The binder covered a surface of its target, a DUF1870 family protein from Nocardiaceae, made up of helical segments and the loops between them. Nonpolar side chains lay there among acidic and basic ones, alongside exposed stretches of backbone. The binder was an 88-residue miniprotein that met this surface with its second and third helices.

Target sequence: MADTDRRSGAELRARRELLGLNAQETAALLGVDERVIRRWEQGKPIPEGVVAELAQLEQVQDDVIRELEDTGKDSGVITTYKGDGVVPDRPELPARWHRVAAATAVRNLAADGVDTRIIYAES

Starting binder sequence: MSPEKRAELIRRTQEAHAAFVAAAYGDPDHLSKHFEKMIDKLLAVFQEIYANTTDMVEIRALLRRVPDAISAAEALAQELRRKYGINN

The predicted pose of the binder on its target:
């Protein structure tokens, strides 16, 4: 009975990919091994606490998306990053996570009729 | 969580790795099978860690032993494959 309420492995994979995270990066952020991530994605039961951690990563990304929307609305430009370790205040998050946030912000603003462009921060 | 449960979960992590090491030396023709059995035991430990606490500091302290155990097991498996010339 309890197992019928658990999140699926396909959902875990889809959610981490939407965050811009590969299995190894997800494992590092959760403090586990990539092989554990792969087992969960293949259908092993996922602890509810892991699902909660994933939701927190999504909430952080949502906050960043909103910040980028505000900046893009004000200046017409959204800044993102090429390389890992340089995301402001969040160096443990890969740059691809931030690039996904930037792309999302651009699409959200375009839906509101605001045209923006993405650039890379100066090194 | 209680000190007794915490000690149990640490012990089970160590025992899962030790069981892999014993099986790898005793039966190197089935290294992938033995590795998967170790992973299954570690997944059960993960379920119990999250079932017995919501304190993230405590969770991370218990979890950080797992990547080291898996890396060590993988290194041993690679060495035994090389030593015996097997692809398993």
């Amino acid at each position: 009975m309890a197992d019928t309420d658990r999140r699926s492995g396909a959902e875990l994979r889809a959610r981490r990919e939407l965050l811009g995270l590969n299995a190894q990066e997800t494992a590092a952020l959760l403090g586990v091994d990539e092989r554990v991530i792969r087992r969960w994605e293949q259908g092993k039961p996922i602890p509810e606490g892991v699902v909660a951690e994933l939701a927190q990563l999504e909430q952080v990304q949502d906050d960043v998306i909103r910040e980028l929307e505000d900046t893009g609305k004000d200046s017409g430009v959204i800044t993102t990053y090429k390389g890992d370790g340089v995301v402001p205040d969040r160096p443990e998050l890969p740059a691809r996570w931030h690039r996904v946030a930037a792309a999302t912000a651009v699409r959200n603003l375009a839906a509101d009729g605001v045209d923006t462009r993405i650039i890379y921060a100066e090194s | 969580m209680s000190p007794e449960k915490r000690a149990e979960l640490i012990r089970r992590t160590q025992e899962a790795h030790a069981a892999f090491v014993a099986a790898a030396y005793g039966d190197p023709d089935h290294l992938s099978k033995h590795f998967e059995k170790m992973i299954d035991k570690l997944l059960a430990v993960f379920q119990e860690i999250y079932a017995n606490t919501t304190d993230m500091v405590e969770i991370r302290a218990l979890l950080r032993r797992v990547p080291d155990a898996i890396s060590a097991a993988e290194a041993l498996a690679q060495e035994l494959r090389r030593k015996y010339g097997i692809n398993n």

Each trial introduced one mutation into the best design so far and was compared with that design. All structures and outcomes described here were predicted by computation, and none was measured.

## Trial 1: Y50H

Y50H, in helix 2, was predicted to be strongly deleterious. The binder's Tyr50 had rested against Pro47, Gly49, Val50 and Glu53 of the target and formed a hydrogen bond to Glu53. With histidine, the complex could not be modelled reliably. The smaller ring probably could not cover this patch while also reaching the glutamate.

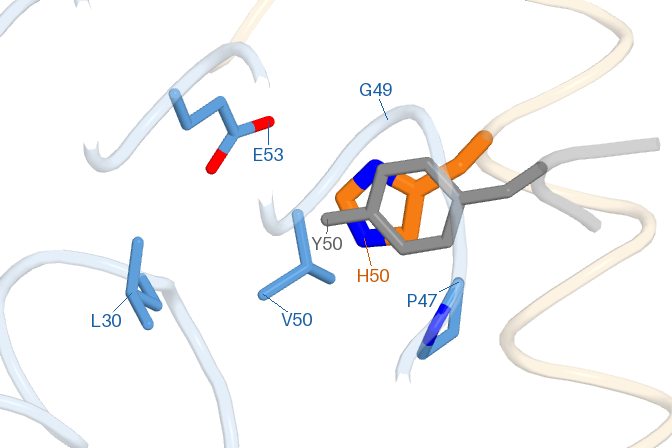
Y50H near target Pro47, Val50 and Glu53, with the old side chain in gray, the new one in orange and target residues in blue. The close-ups each come from a single predicted structure, whose polar contacts are dashed; the description keeps to bonds found in a majority of the models.

## Trial 2: P67N

In helix 3, P67N was predicted to be beneficial. Proline had lain against the target's Val32, whereas asparagine formed a hydrogen bond to the backbone of Gly31 in the same loop. A small amide suits exposed backbone, which may explain the gain. Elsewhere, binder Ile39 came into contact with target Arg35, and binder Asp40 lost its salt bridge to target Lys44. The mutation was carried forward.

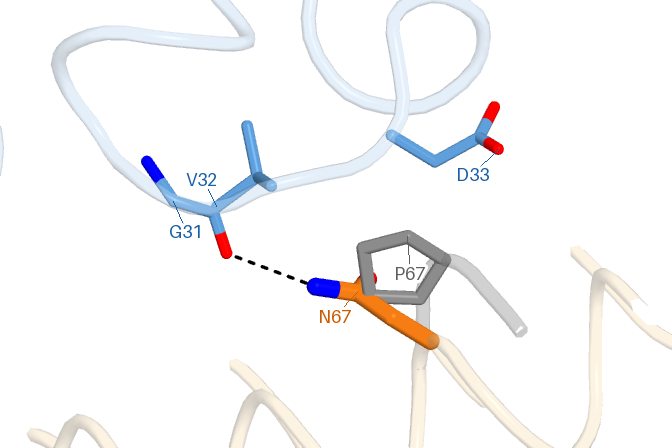
P67N beside Gly31, Val32 and Asp33 of the target.

## Trial 3: Q47K

The prediction for Q47K, in helix 2, was deleterious. Glutamine had packed against the target's Pro47, which lysine only grazed. Binder Asp40 regained its salt bridge to target Lys44, but binder Ile39 lost contact with target Arg35. A flexible, charged side chain seemed to suit this loop less well than a neutral amide, and glutamine was retained.

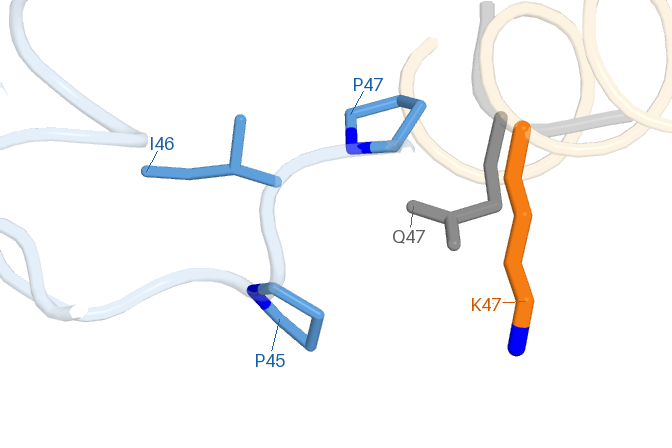
Q47K with the target's Pro45, Ile46 and Pro47.

## Trial 4: R60Q

R60Q was predicted to have a strongly deleterious effect. From helix 3, the binder's Arg60 had made a hydrogen bond to the backbone of target Leu30 and a salt bridge with target Glu53. Glutamine kept no persistent contact with the target, presumably because it lacked arginine's reach and positive charge.

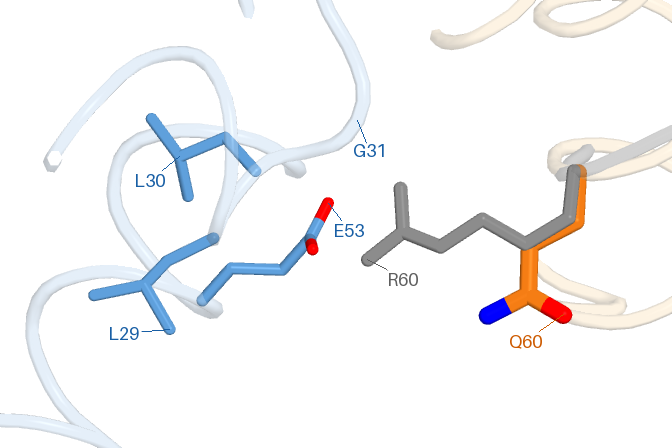
R60Q near target Leu29, Leu30, Gly31 and Glu53.

## Trial 5: E36D

Shortening an acidic side chain in helix 2 with E36D was predicted to be neutral. Aspartate preserved the salt bridge to the target's Arg39, and packing against that residue replaced a backbone hydrogen bond to it. Binder Ile39 lost contact with target Arg35. Either acid apparently served here, and the best design so far kept glutamate.

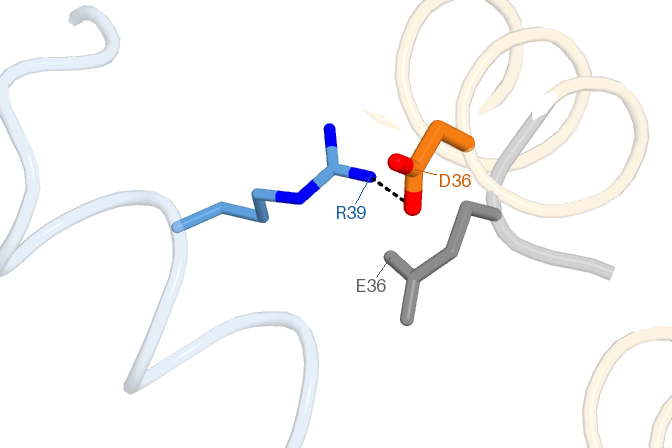
E36D beside the target's Arg39.

## Trial 6: I70R

I70R, in helix 3, was predicted to be strongly deleterious. Isoleucine had packed against the target's Asp33, and arginine formed a salt bridge with it, but the binder shifted position. Binder Gln47 and Tyr50 gained hydrogen bonds to target Trp40 and the Leu30 backbone, respectively, while binder Phe35 parted from target Arg35 and binder Glu36 from target Arg39. The new charge pair seemingly did not make up for the disturbed fit.

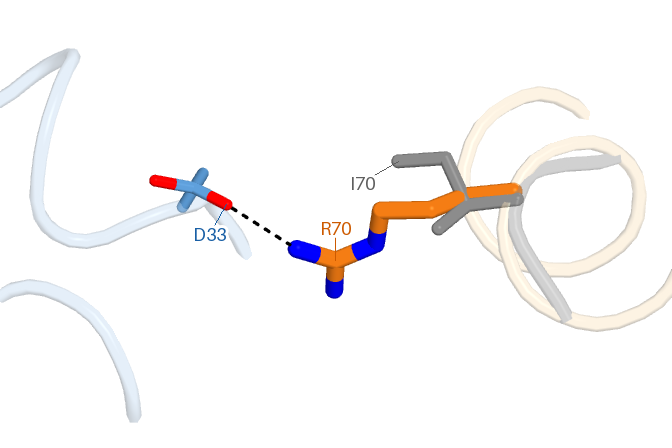
I70R at target Asp33, with the previous binder superimposed on the new pose.

## Trial 7: I39M

The helix 2 mutation I39M was predicted to be strongly beneficial. Like isoleucine, methionine lay against the target's Arg35 and Arg39. Around it, binder Asp40 switched its salt bridge from target Arg39 to Lys44, and binder Glu36 lost its backbone hydrogen bond to target Arg39. In helix 3, Asn67 gained packing against target Asp33, and Ile70 against target Arg35.

Since position 39 kept the same partners, its contacts alone did not explain so large a gain. The unbranched, flexible methionine may have fitted the long arginine side chains better and let both helices settle. It joined P67N in the best design so far.

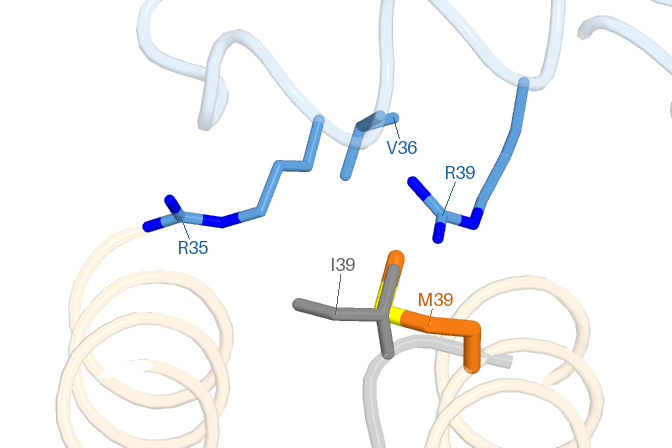
I39M among target Arg35, Val36 and Arg39.

## Trial 8: D40W

A strongly deleterious effect was predicted for D40W, in helix 2. Aspartate had formed a salt bridge with the target's Lys44, and the tryptophan variant yielded no dependable binding arrangement. Lost charge, added bulk or both could have been responsible.

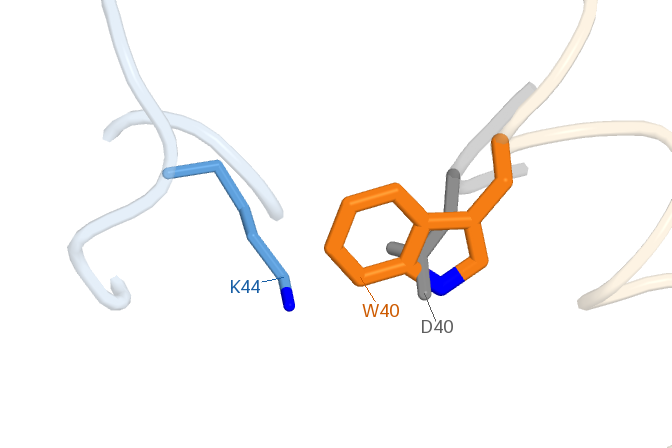
D40W next to the target's Lys44.

## Trial 9: R60T

R60T was predicted to be strongly deleterious. Without the arginine that had linked the target's Leu30 backbone and Glu53, the binder could not be placed with confidence. Threonine, like glutamine, is uncharged and shorter than arginine, again suggesting a need for length and positive charge.

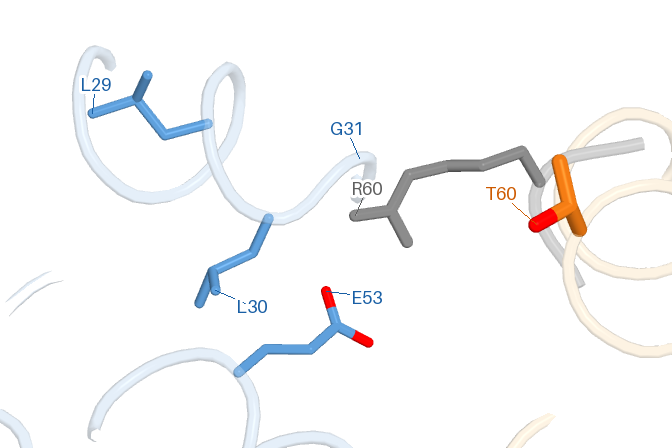
R60T with Leu29, Leu30, Gly31 and Glu53 of the target.

## Trial 10: D40S

For D40S, the prediction was strongly deleterious. Serine gave up the salt bridge to the target's Lys44 and found no lasting contact in its place. Because a small replacement and a large one both fared poorly, loss of the negative charge was the simplest explanation at this position.

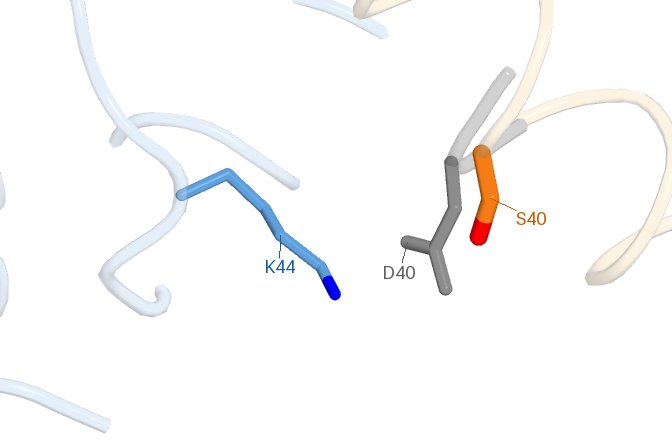
D40S next to target Lys44.

## Trial 11: L43V

L43V, in helix 2, was predicted to be highly deleterious. Leucine had nestled against the target's Arg39, Trp40 and Lys44, whereas valine only brushed Arg39. Binder Asp40 gained a salt bridge to target Arg39, but this did not offset the loss. Valine, one carbon shorter, probably could not fill the space beside the tryptophan ring.

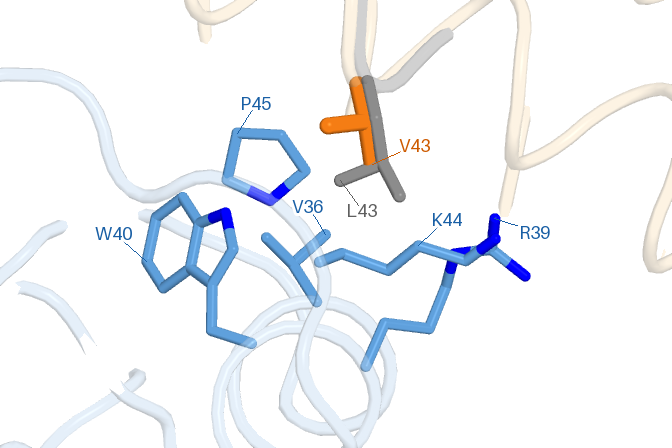
L43V among target Val36, Arg39, Trp40 and Lys44.

## Trial 12: N67H

The N67H mutation was predicted to be strongly deleterious. In the best design so far, binder Asn67 formed hydrogen bonds to the backbone of target Gly31 and Asp33 and packed against Val32 and Asp33. Histidine gave no reliable model of the complex. Although it too can form hydrogen bonds, its bulkier ring may not have matched the geometry of this loop.

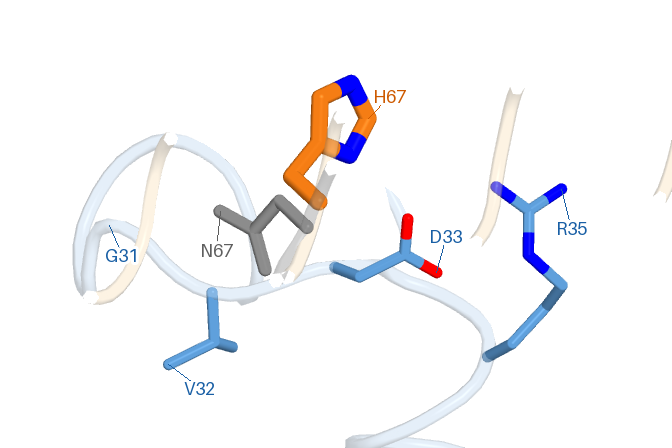
N67H beside the target's Gly31, Val32, Asp33 and Arg35.

## Trial 13: I70P

Introducing proline with I70P was predicted to be strongly deleterious. Isoleucine had touched the target's Asp33 and Arg35, but proline reached only Asp33. Binder Asn67 lost its packing against that aspartate, binder Leu63 met target Gly31 and Val32, and binder Asp40 exchanged target Lys44 for Arg39. Proline lacks the backbone amide hydrogen that a helix uses, so it may also have distorted helix 3.

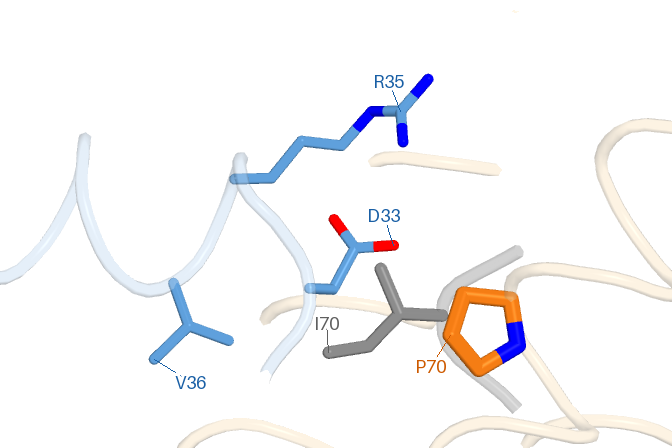
I70P near target Asp33, Arg35 and Val36.

## Trial 14: E36I

E36I had a strongly deleterious predicted effect. The glutamate's salt bridge to target Arg39 gave way to a marginal contact, and binder Met39 also lost its packing against that arginine, although binder Asp40 gained a salt bridge to it. Together with the neutral E36D result, this suggested that charge mattered more than length at binder position 36.

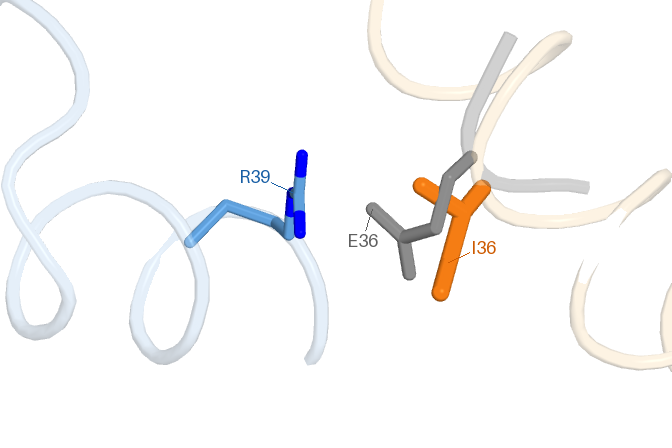
E36I beside Arg39 of the target.

## Trial 15: Y50T

Y50T was predicted to be strongly deleterious. Tyrosine had covered the target's Pro47, Gly49 and Val50 and formed a hydrogen bond to Glu53, while threonine left the binder's placement uncertain. Threonine also carries a hydroxyl group, but probably held it too close to the helix to serve the same role.

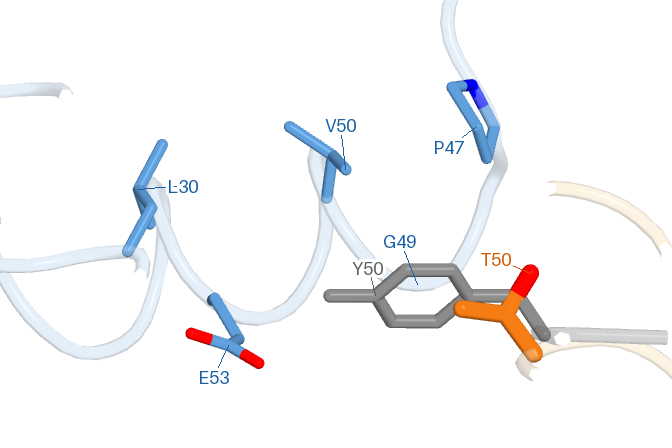
Y50T with target Pro47, Gly49, Val50 and Glu53.

## Trial 16: I70V

Removing one carbon with I70V was predicted to be deleterious, though less so than arginine or proline at this position. Valine retained isoleucine's packing against the target's Asp33 and Arg35, so the contacts did not account for the decline. It may simply have filled the space less completely.

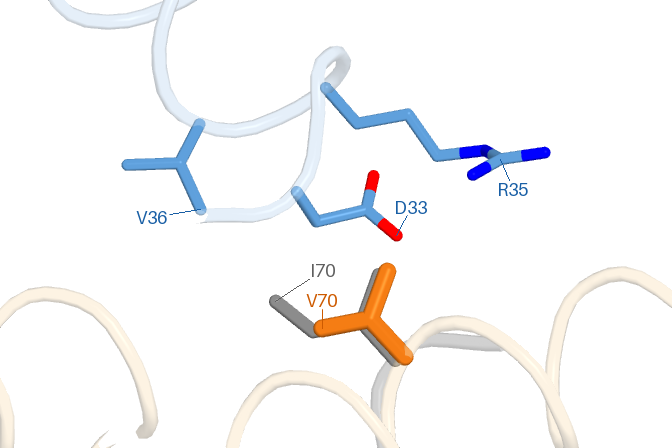
I70V near the target's Asp33, Arg35 and Val36.

## Trial 17: Y50M

The predicted effect of Y50M was strongly deleterious, and no trustworthy complex emerged. Methionine offered nonpolar surface, but neither a flat ring for the target's Pro47, Gly49 and Val50 nor a hydroxyl for Glu53. Taken with histidine and threonine, it implied that the site depended on tyrosine's combination of shape, reach and hydrogen bonding.

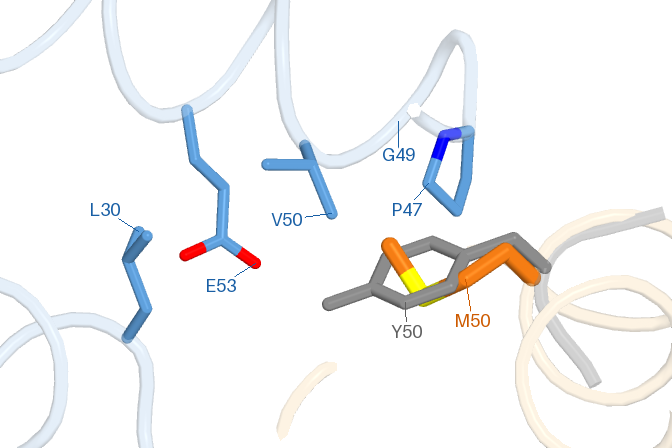
Y50M beside Pro47, Gly49, Val50 and Glu53 of the target.

## Trial 18: R60Q

R60Q, now made in the design carrying I39M, was again predicted to be strongly deleterious. Glutamine lost the links to the target's Leu30 backbone and Glu53 and formed no stable substitute. Binder Ile70 also lost contact with target Arg35, while binder Asp40 gained a salt bridge to target Arg39. The improvement in helix 2 had apparently not made the binder's Arg60 dispensable.

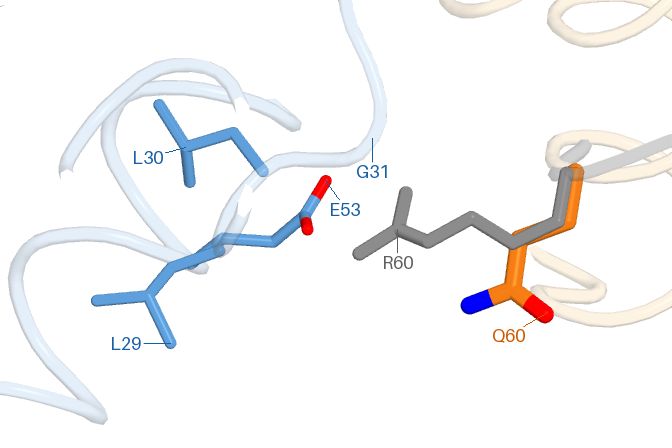
R60Q among the target's Leu29, Leu30, Gly31 and Glu53.

## Trial 19: F46I

F46I, in helix 2, was predicted to be beneficial. Phenylalanine had packed against the target's Val32 and Val36, whereas isoleucine met Val36 and Trp40. Binder Leu63 took up the contact with Val32, and binder Arg60 added a hydrogen bond to the backbone of target Leu29 and packing against Leu30. The smaller nonpolar side chain may have let helix 3 approach more closely. The mutation was kept.

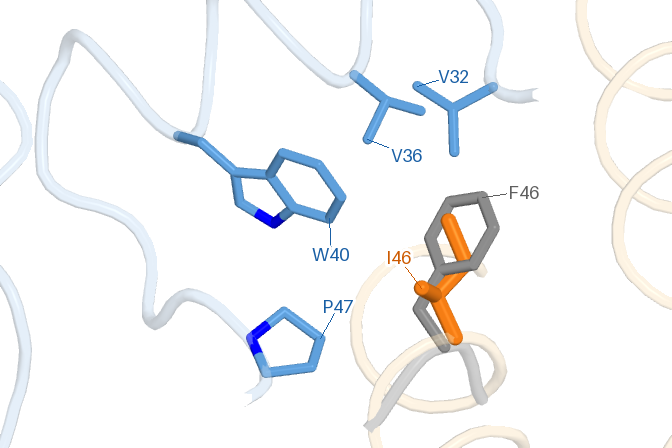
F46I among target Val32, Val36, Trp40 and Pro47.

## The resulting design

The best design overall was P67N/I39M/F46I, and together these mutations were predicted to be strongly beneficial relative to the start. Its interface was modelled with confidence.

Final binder sequence: MSPEKRAELIRRTQEAHAAFVAAAYGDPDHLSKHFEKMMDKLLAVIQEIYANTTDMVEIRALLRRVNDAISAAEALAQELRRKYGINN

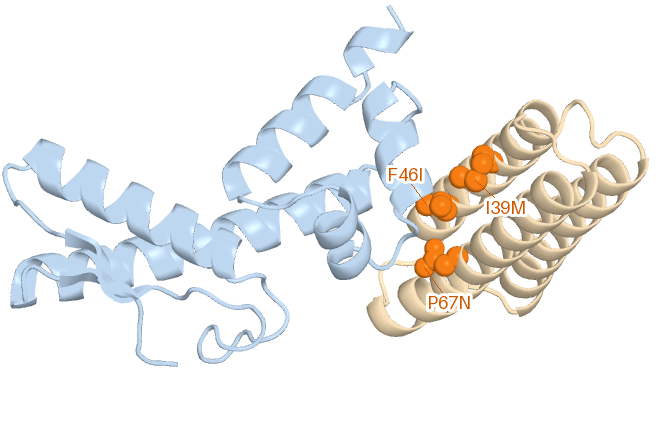
The whole final complex, with the target in pale blue, the binder in pale orange and the side chains that differ from the start as orange spheres.

Along binder helix 2, the predictions favored nonpolar side chains of particular shapes: methionine at 39 against the target's arginines, leucine at 43 and isoleucine at 46 against target Val36 and Trp40. Beside these they favored acids at binder positions 36 and 40, facing target Arg39 and Lys44, with either glutamate or aspartate serving at 36. Glutamine at 47 suited the target's proline-containing loop, and tyrosine at 50 covered the adjoining patch while reaching target Glu53.

Along helix 3, they favored arginine at 60 to join the target's backbone and Glu53, asparagine at 67 for the backbone of the target's Gly31 to Asp33 loop, and isoleucine at 70 against target Asp33 and Arg35. The predictions argued against removing the binder's charges at 36, 40 or 60, shortening Leu43 or Ile70, replacing Tyr50, and placing lysine at 47, histidine at 67 or proline at 70. They also disfavored arginine at 70, where a new salt bridge came with a shift in the binder's position.